User: The target is a STAS domain-containing protein from Balneolaceae.

Target sequence: MNIIDTHKEGQVLSVTIHSHFNLRTKNKIESRLTPGINKLTINLINCNFIDSEGVIFLHEWLKSGNDLLLKKPPPIFFEILEILELDDLWDLENIIIN

Starting antibody Fv, numbered sequentially along its heavy (H:) and light (L:) chains: VH: EVQLVQSGAEVKKPGESLKISCQAFGYDFTKYSIEWIRQMPGQGLEWIGLIYPRVLETNYNENFKGQATLSADKSSSTAYLQWSSLKASDTAMYFCARLNLYLTKRNNKAYWGQGTMVTVSS VL: DVVMTQTPLSLPVTPGEPASISCTSGQSFLASYADKLLHWYLQKPGQSPKLLIYKLSKRASGVPDRFSGSGSGTDFTLKISRVEAEDVGVYFCSQSLQFPITFGQGTKLEIK

Here is the predicted structure of the unmutated complex.
Amino acid sequence: MNIIDTHKEGQVLSVTIHSHFNLRTKNKIESRLTPGINKLTINLINCNFIDSEGVIFLHEWLKSGNDLLLKKPPPIFFEILEILELDDLWDLENIIIN
Amino acid sequence: EVQLVQSGAEVKKPGESLKISCQAFGYDFTKYSIEWIRQMPGQGLEWIGLIYPRVLETNYNENFKGQATLSADKSSSTAYLQWSSLKASDTAMYFCARLNLYLTKRNNKAYWGQGTMVTVSS
Amino acid sequence: DVVMTQTPLSLPVTPGEPASISCTSGQSFLASYADKLLHWYLQKPGQSPKLLIYKLSKRASGVPDRFSGSGSGTDFTLKISRVEAEDVGVYFCSQSLQFPITFGQGTKLEIK
């Protein structure tokens, strides 16, 4: 059973996560990030949990000057952002759609 | 400075359609959602839905699906509300707003257009 | 939908006296972050609504410290320690926990 589905088009990697967004999921996403990709679209509709490894990965992605779009993040995502003090650093209105 | 400017008041008959514009100034239109809220005379606020101009995706209040259509034009920084087959009960002030769904210490402002009064009478 | 119920709907107040507005949700906000998705707006006569209190208790920019918000679970309160004439208008609570975003019916504050 695939824990993620991916699609590459141009400079965009689109990912749907079907499980937890954790270190294992992050590693699978990274294996699909080929040279030239600078935008990551992650659909979290089927993902009801994200841990600090998932959030830190997204933070490092943004710090590297890359673009991010998150669809339907679970409520725990926002709790993790607050704990890590990232909620004021990220441009949440630009990054998230529900 | 952030500003949302709406098209002018309209008087309509039942069965007619409506298209209200909301032009954004003072920020990158693609970075924030635009929400639509209506207020019937002397009553409270009803959320109609929103649009994300970056991707043109929408979310509608179930009560208005099939009646309201939201769209946006990135090149003119303008959002639109279309309403089909108006009824007298649709008489209301219609607002566009940048409510900011993820209010934070550094981003704690909401911006509302001036409103568009729509009167539907037979 | 999350139903938001305000009391009172009409609130006549003598200038300088305190005022209190209650907002009750039909759905609990017990999760830590969810409690913070309760906001208050003020719509002055003839104007669009303006954000007054966000995330339960935080004052929006430019809002005087006589305004305070509190609550948890299903029960939320806006307090004005000393009402001034400029505070006249309709106060709405709002939840952004889930779509559709919903508002209370409004509380009309008037000077008597």
């Amino acid at each position: 059973m695939n824990i993620i589905d991916t699609h590459k088009e141009g400079q965009v990697l689109s990912v749907t996560i079907h499980s937890h967004f954790n270190l294992r999921t992050k590693n699978k996403i990274e294996s699909r990030l080929t040279p030239g990709i600078n935008k990551l679209t992650i659909n979290l509709i089927n993902c009801n949990f994200i841990d600090s490894e998932g959030v830190i990965f997204l933070h490092e992605w943004l710090k590297s000057g890359n673009d991010l779009l998150l669809k339907k993040p679970p409520p725990i995502f926002f709790e993790i952002l607050e704990i890590l003090e990232l909620d004021d650093l990220w441009d949440l209105e630009n990054i998230i759609i529900n | 400075e952030v500003q949302l400017v709406q098209s002018g008041a309209e008087v309509k008959k039942p069965g007619e359609s409506l298209k209200i514009s909301c032009q954004a100034f003072g920020y990158d239109f693609t970075k924030y959602s635009i929400e639509w809220i209506r207020q019937m005379p002397g009553q409270g606020l009803e959320w109609i839905g929103l649009i994300y101009p970056r991707v043109l995706e929408t979310n509608y209040n179930e009560n208005f699906k099939g009646q309201a259509t939201l769209s946006a034009d990135k090149s003119s920084s303008t959002a639109y509300l279309q309403w089909s087959s108006l009824k007298a009960s649709d008489t209301a002030m219609y607002f566009c707003a940048r409510l900011n769904l993820y209010l934070t210490k550094r981003n704690n402002k909401a911006y509302w257009g001036q409103g568009t009064m729509v009167t539907v009478s037979s | 939908d999350v139903v938001m119920t305000q009391t009172p709907l009409s609130l006549p107040v003598t200038p300088g006296e305190p005022a209190s507005i209650s907002c009750t949700s039909g759905q609990s906000f017990l999760a830590s972050y969810a409690d913070k998705l309760l906001h208050w707006y003020l719509q002055k006569p003839g104007q669009s609504p303006k954000l007054l209190i966000y995330k339960l208790s935080k004052r929006a920019s430019g809002v005087p410290d006589r305004f305070s918000g509190s609550g948890s679970g299903t029960d939320f309160t806006l307090k004005i320690s000393r009402v001034e004439a400029e505070d006249v208008g309709v106060y709405f609570c709002s939840q952004s926990l889930q779509f559709p975003i919903t508002f209370g019916q409004g509380t009309k504050l008037e000077i008597k």

All structures and binding changes here are computed predictions, not laboratory measurements.

What does H:Tyr102Glu/L:Tyr33Arg do?

Reply: Computed binding goes down sharply. In the starting design, H:Tyr102 in CDR-H3 lies against target Phe78, Leu92, Glu93 and Ile96, while L:Tyr33 in CDR-L1 meets target Phe78 and Glu79. The candidate has no reliable placement, so it is only an inference that charged side chains suit this partly hydrophobic surface poorly.

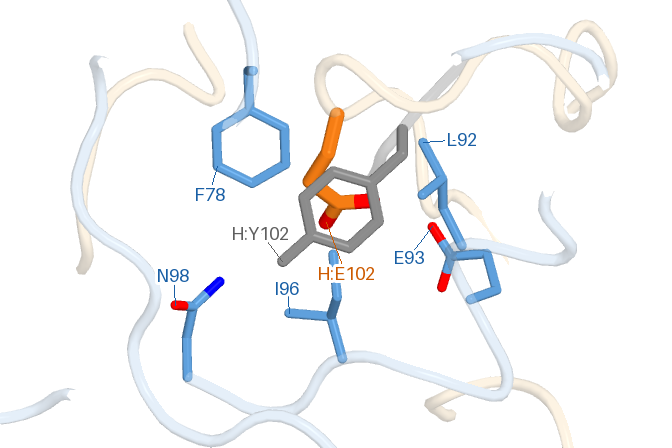
H:Tyr102Glu overlaid on the earlier pose, with the old side chain gray, the new one orange, and target Phe78, Leu92, Glu93, Ile96 and Asn98 blue. Here and below, any dashes link polar atoms that lie close in one sampled model; the discussion ignores those that don't recur across predictions.

User: What about H:Lys31Met/H:Lys105Arg?

Reply: This pair lowers computed binding. In CDR-H1, H:Met31 still touches target Asn94 but loses the backbone hydrogen bond to it. In CDR-H3, H:Arg105 keeps its backbone bond to target Asp88 and adds packing and a salt bridge. Hydrogen bonds also appear elsewhere, so the contacts do not readily explain the decline.

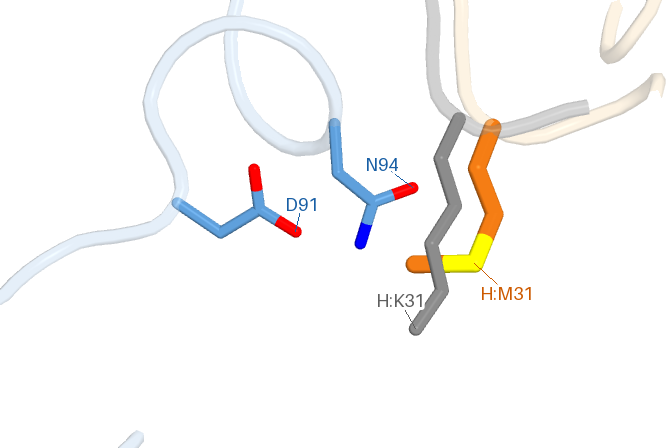
H:Lys31Met beside target Asp91 and Asn94.

User: And H:Tyr32His/L:Leu37Arg?

Reply: Computed binding goes up, making this candidate the running best. H:His32 in CDR-H1 rests against target Glu93 as the tyrosine does. L:Arg37 in CDR-L1 grazes target Phe78, whereas the leucine has no steady contact. Added positive charge may suit this acidic surface, but neither substitution is tested alone.

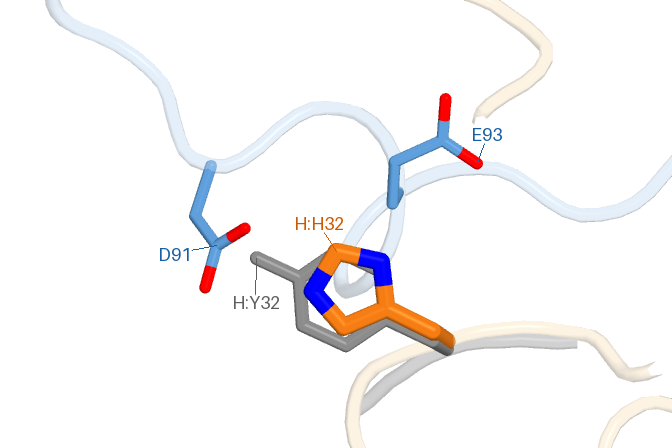
H:Tyr32His with target Asp91 and Glu93.

User: How does H:Lys31Tyr/H:Lys105Arg compare with that?

Reply: Computed binding goes down. H:Tyr31 preserves the packing and backbone bond with target Asn94, and H:Arg105 again adds a salt bridge to target Asp88. The contacts leave the loss unexplained. Both candidates with this arginine also replace H:Lys31, so either position could be responsible.

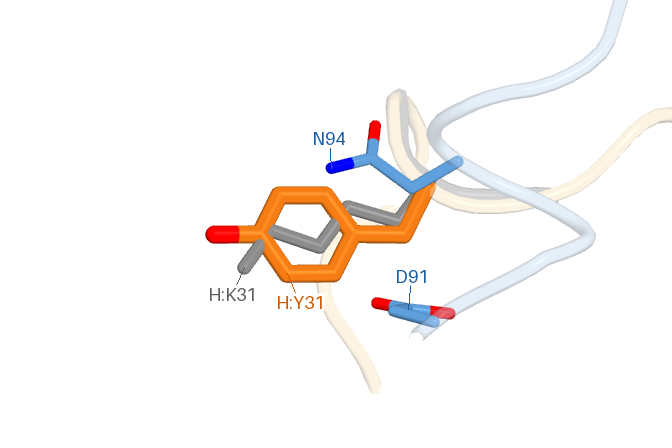
H:Lys31Tyr near target Asp91 and Asn94.

User: What happens with H:Ser33Asn/H:Glu57Tyr?

Reply: There is a large drop in computed binding. H:Ser33 in CDR-H1 has no steady target contact, but H:Glu57 in CDR-H2 forms a salt bridge with target Lys71, which tyrosine cannot reproduce. That loss may matter, though the new complex is too uncertain to interpret.

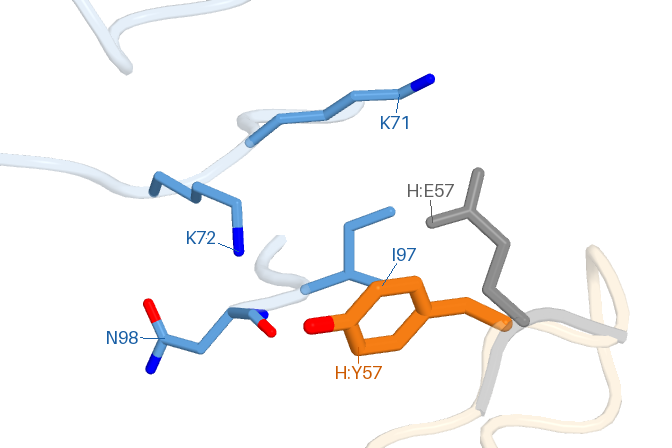
H:Glu57Tyr overlaid on the earlier pose, with target Lys71, Lys72, Ile97 and Asn98.

User: How does H:Lys31Ser/H:Ser33Tyr/H:Leu101Tyr fare?

Reply: Computed binding falls steeply. In the running best, H:Lys31 and CDR-H3's H:Leu101 use their backbones to bond with target Asn94 and Glu93, respectively. The bulky tyrosines might disturb that close approach, but there is no dependable pose to show it.

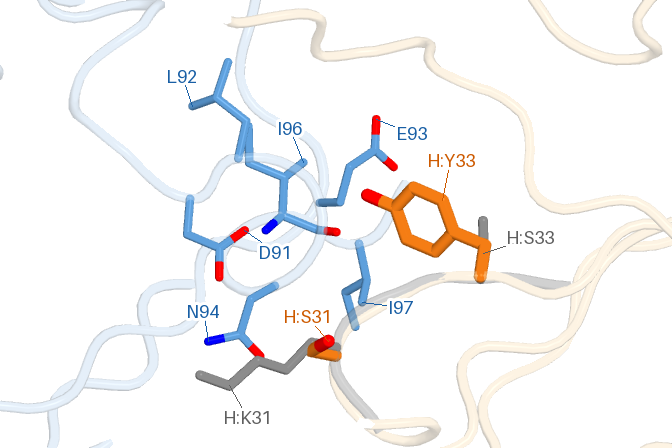
H:Ser33Tyr/H:Lys31Ser overlaid on the earlier pose, with target Asp91, Leu92, Glu93, Asn94, Ile96 and Ile97.

User: What about H:Tyr52Trp/H:Tyr102Arg?

Reply: It sends computed binding far down. H:Tyr52 in CDR-H2 normally sits against target Ile97 and hydrogen-bonds to the backbone of target Asn98. Tryptophan is larger and lacks the hydroxyl, while arginine removes the aromatic ring at H:102. Either could contribute, and the new contacts cannot be resolved.

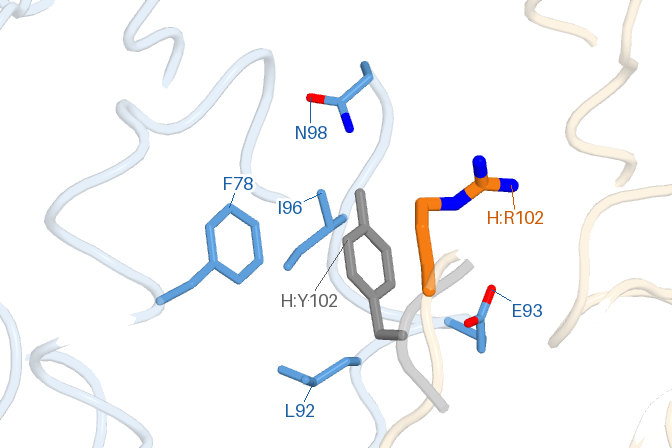
H:Tyr102Arg overlaid on the earlier pose, among target Phe78, Leu92, Glu93, Ile96 and Asn98.

User: And H:Tyr52Trp/H:Leu101Phe?

Reply: Again computed binding drops sharply, this time with H:Tyr102 intact. Both substitutions add bulk, at positions that otherwise contact target Ile97, Asn98 and Glu93. Crowding is plausible, but without a trustworthy placement or single substitutions the cause stays open.

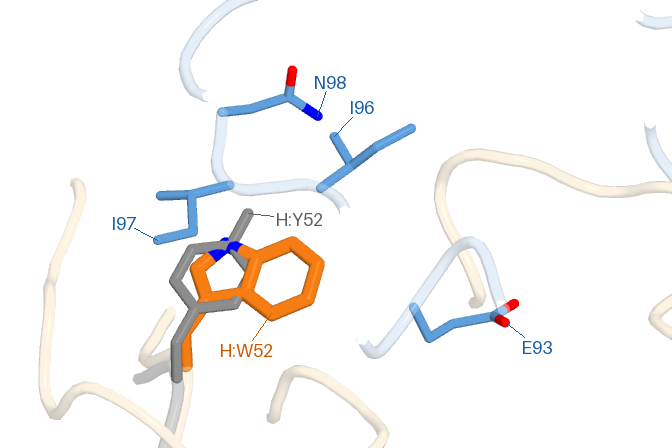
H:Tyr52Trp with target Glu93, Ile96, Ile97 and Asn98.

User: What does H:Tyr102Lys/H:Thr104His do?

Reply: Computed binding goes down a long way. These CDR-H3 substitutions remove the ring lying on the target's hydrophobic patch and the threonine that hydrogen-bonds to target Asp88. The prediction is too uncertain to say what lysine and histidine do instead.

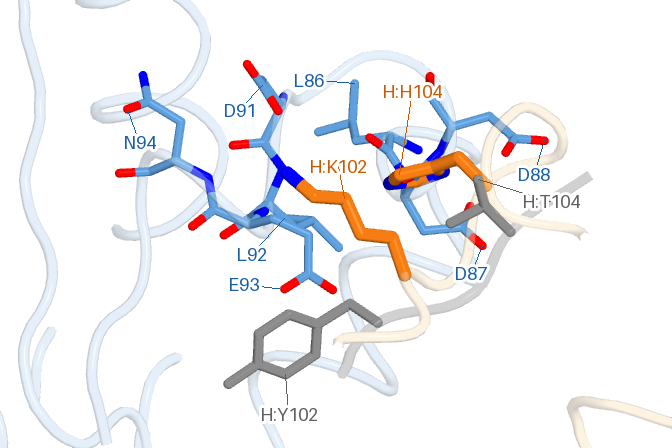
H:Tyr102Lys/H:Thr104His overlaid on the earlier pose, near target residues including Asp88, Leu92 and Glu93.

User: How about H:Lys105Pro/L:Asp35Leu?

Reply: Computed binding rises, and both substitutions join the running best. H:Pro105 rests against target Asp88, replacing the lysine's backbone hydrogen bond. Neither residue at L:35 in CDR-L1 steadily touches the target. Elsewhere, H:Thr104 gains packing against target Asp88, and L:Ser32 gains a hydrogen bond to target Glu82. Proline may stiffen its loop, and removing aspartate may ease repulsion from the acidic target, but their effects cannot be separated.

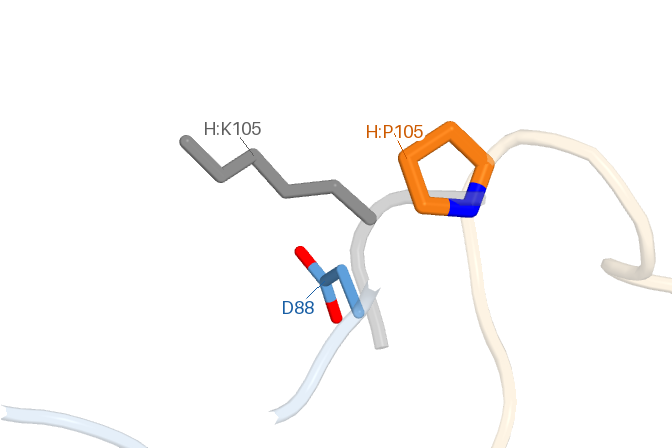
H:Lys105Pro beside target Asp88.

User: What does H:Tyr102Arg do alone?

Reply: It takes computed binding far below the running best. Besides its packing, the tyrosine hydrogen-bonds to target Asn98 and, through its backbone, to target Glu93. With arginine, no convincing pose emerges. This isolates the position's importance and suggests that a flexible, charged side chain cannot replace the ring against target Phe78, Leu92 and Ile96.

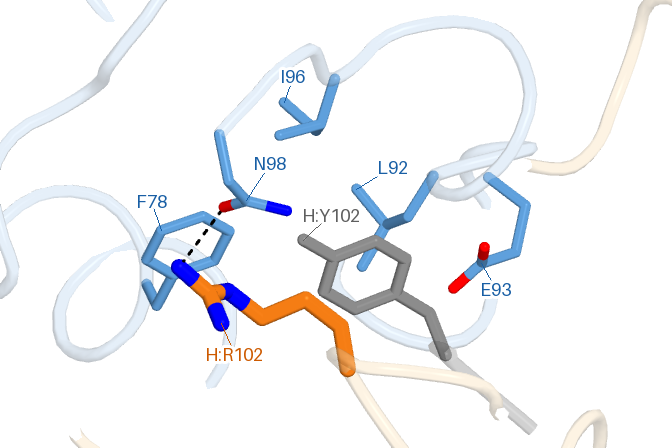
H:Tyr102Arg with target Phe78, Leu92, Glu93, Ile96 and Asn98.

User: And H:Tyr102Ser/L:Ser32Phe/L:Tyr33Trp?

Reply: Computed binding falls heavily. The candidate loses the H:Tyr102 ring and the serine that bonds to target Glu82, and enlarges L:Tyr33, which now lies against target Pro75, Phe78 and Glu79. Its own contacts are uncertain. Losing the ring could be enough, although the light-chain substitutions may contribute.

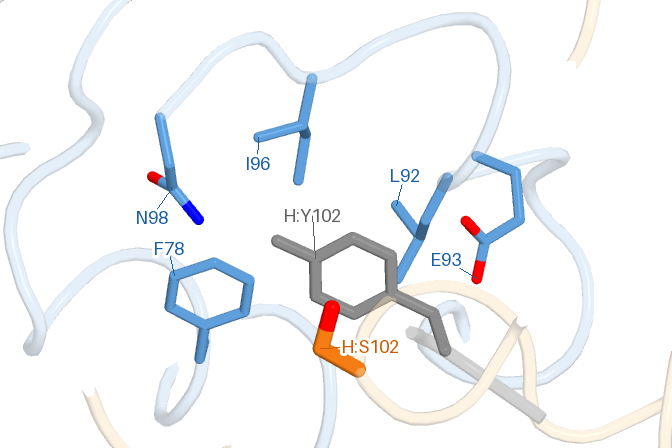
H:Tyr102Ser overlaid on the earlier pose, with target Phe78, Leu92, Glu93, Ile96 and Asn98.

User: What happens with L:Ser32His/L:Tyr33Asn?

Reply: Computed binding goes down. L:His32 loses the serine's bond to target Glu82. L:Asn33 touches and hydrogen-bonds to target Glu79, but gives up the tyrosine's contacts with target Pro75, Phe78 and Glu82. A new salt bridge between H:Arg106 and target Asp88 apparently does not compensate.

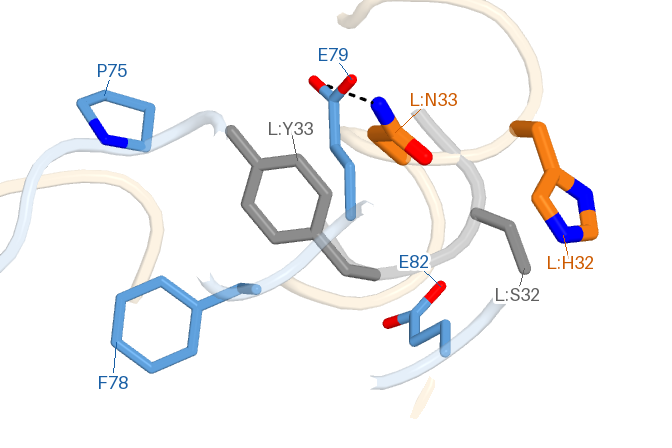
L:Tyr33Asn/L:Ser32His with target Pro75, Phe78, Glu79 and Glu82.

User: How does H:Leu103Ala/L:Ala31Lys/L:Ser96Val fare?

Reply: It raises computed binding and becomes the running best. L:Lys31 in CDR-L1 reaches target Glu79 with packing and a salt bridge, where alanine has no steady contact. H:103 in CDR-H3 shifts from brushing target Glu93 to brushing target Asp88, and L:96 in CDR-L3 makes no lasting contact either way. The salt bridge is an appealing explanation, but no candidate isolates it.

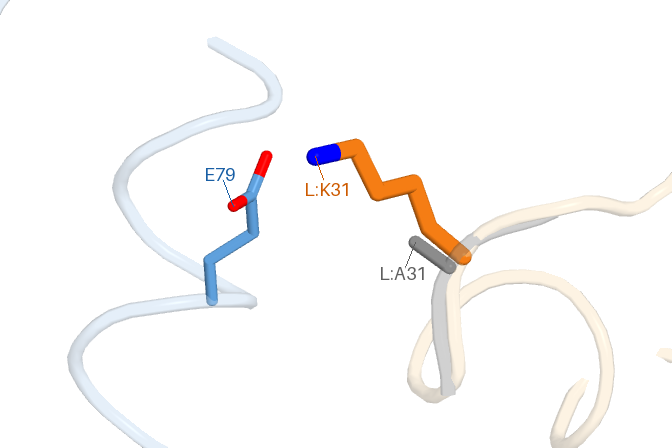
L:Ala31Lys beside target Glu79.

User: What about H:Asn100Val?

Reply: Computed binding goes up, so the valine is carried forward. Both residues at this CDR-H3 position only graze target Glu93, and the contacts do not explain the gain. The branched, nonpolar valine may help shape the loop.

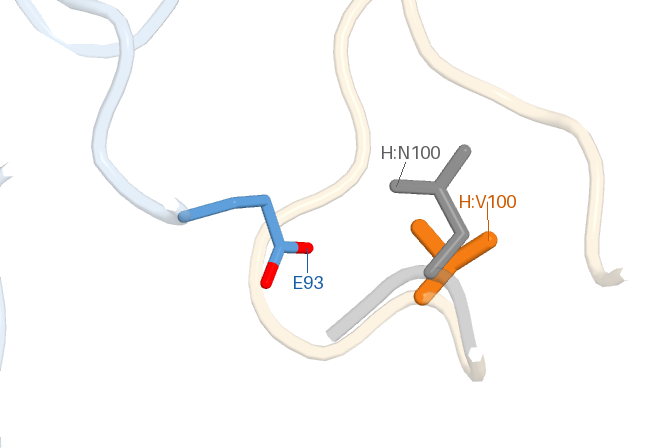
H:Asn100Val near target Glu93.

User: And H:Arg54Leu?

Reply: Computed binding declines, leaving the running best unchanged. H:Arg54 in CDR-H2 forms a salt bridge with target Asp67, hydrogen-bonds to target Asn94 and the Leu68 backbone, and lies against target Leu69. Leucine keeps only the Leu69 contact, suggesting that arginine's charged, hydrogen-bonding tip matters here.

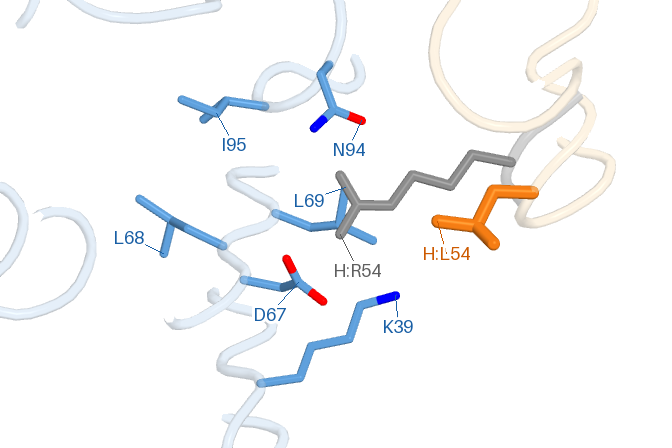
H:Arg54Leu with target Lys39, Asp67, Leu68, Leu69, Asn94 and Ile95.

User: Which design is best overall, and what does this target want from a binder?

Reply: The best carries H:Tyr32His/H:Asn100Val/H:Leu103Ala/H:Lys105Pro and L:Ala31Lys/L:Asp35Leu/L:Leu37Arg/L:Ser96Val. Its computed binding is far above the starting design's, and its interface is confidently predicted.

Final sequences: VH: EVQLVQSGAEVKKPGESLKISCQAFGYDFTKHSIEWIRQMPGQGLEWIGLIYPRVLETNYNENFKGQATLSADKSSSTAYLQWSSLKASDTAMYFCARLVLYATPRNNKAYWGQGTMVTVSS VL: DVVMTQTPLSLPVTPGEPASISCTSGQSFLKSYALKRLHWYLQKPGQSPKLLIYKLSKRASGVPDRFSGSGSGTDFTLKISRVEAEDVGVYFCSQVLQFPITFGQGTKLEIK

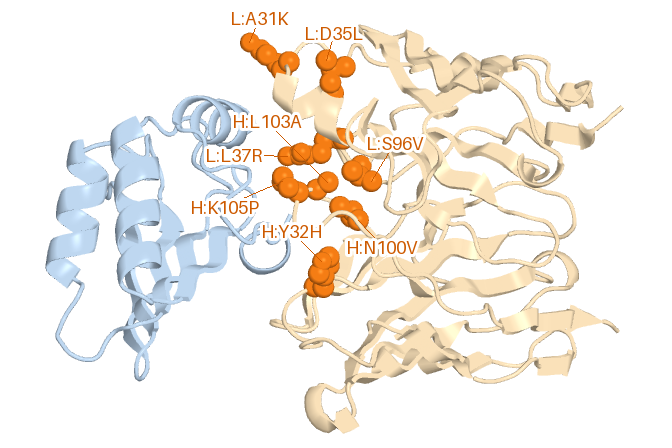
The whole final complex, with the target pale blue, the binder pale orange and side chains that differ from the start as orange spheres.

The predictions favor tyrosine at H:102 against target Phe78, Leu92 and Ile96, arginine at H:54 facing target Asp67, and valine over asparagine at H:100. Single substitutions support each of these choices.

With less certainty, they favor keeping H:Tyr52 on target Ile97, H:Glu57 opposite target Lys71, L:Tyr33 on target Phe78, and the small, polar L:Ser32 beside target Glu82. They also favor answering the target's acidic residues with lysines: in the final model, L:Lys31 pairs with Glu79, L:Lys36 with Glu82 and Asp87, and L:Lys55 with Asp88. H:Thr104 and H:Pro105 provide compact packing against that same aspartate.

The predictions disfavor charged or small replacements for H:Tyr102, and the combinations that add bulk at H:33, H:52 or H:101. An extra salt bridge is no guarantee either, since computed binding goes down in both candidates carrying H:Arg105.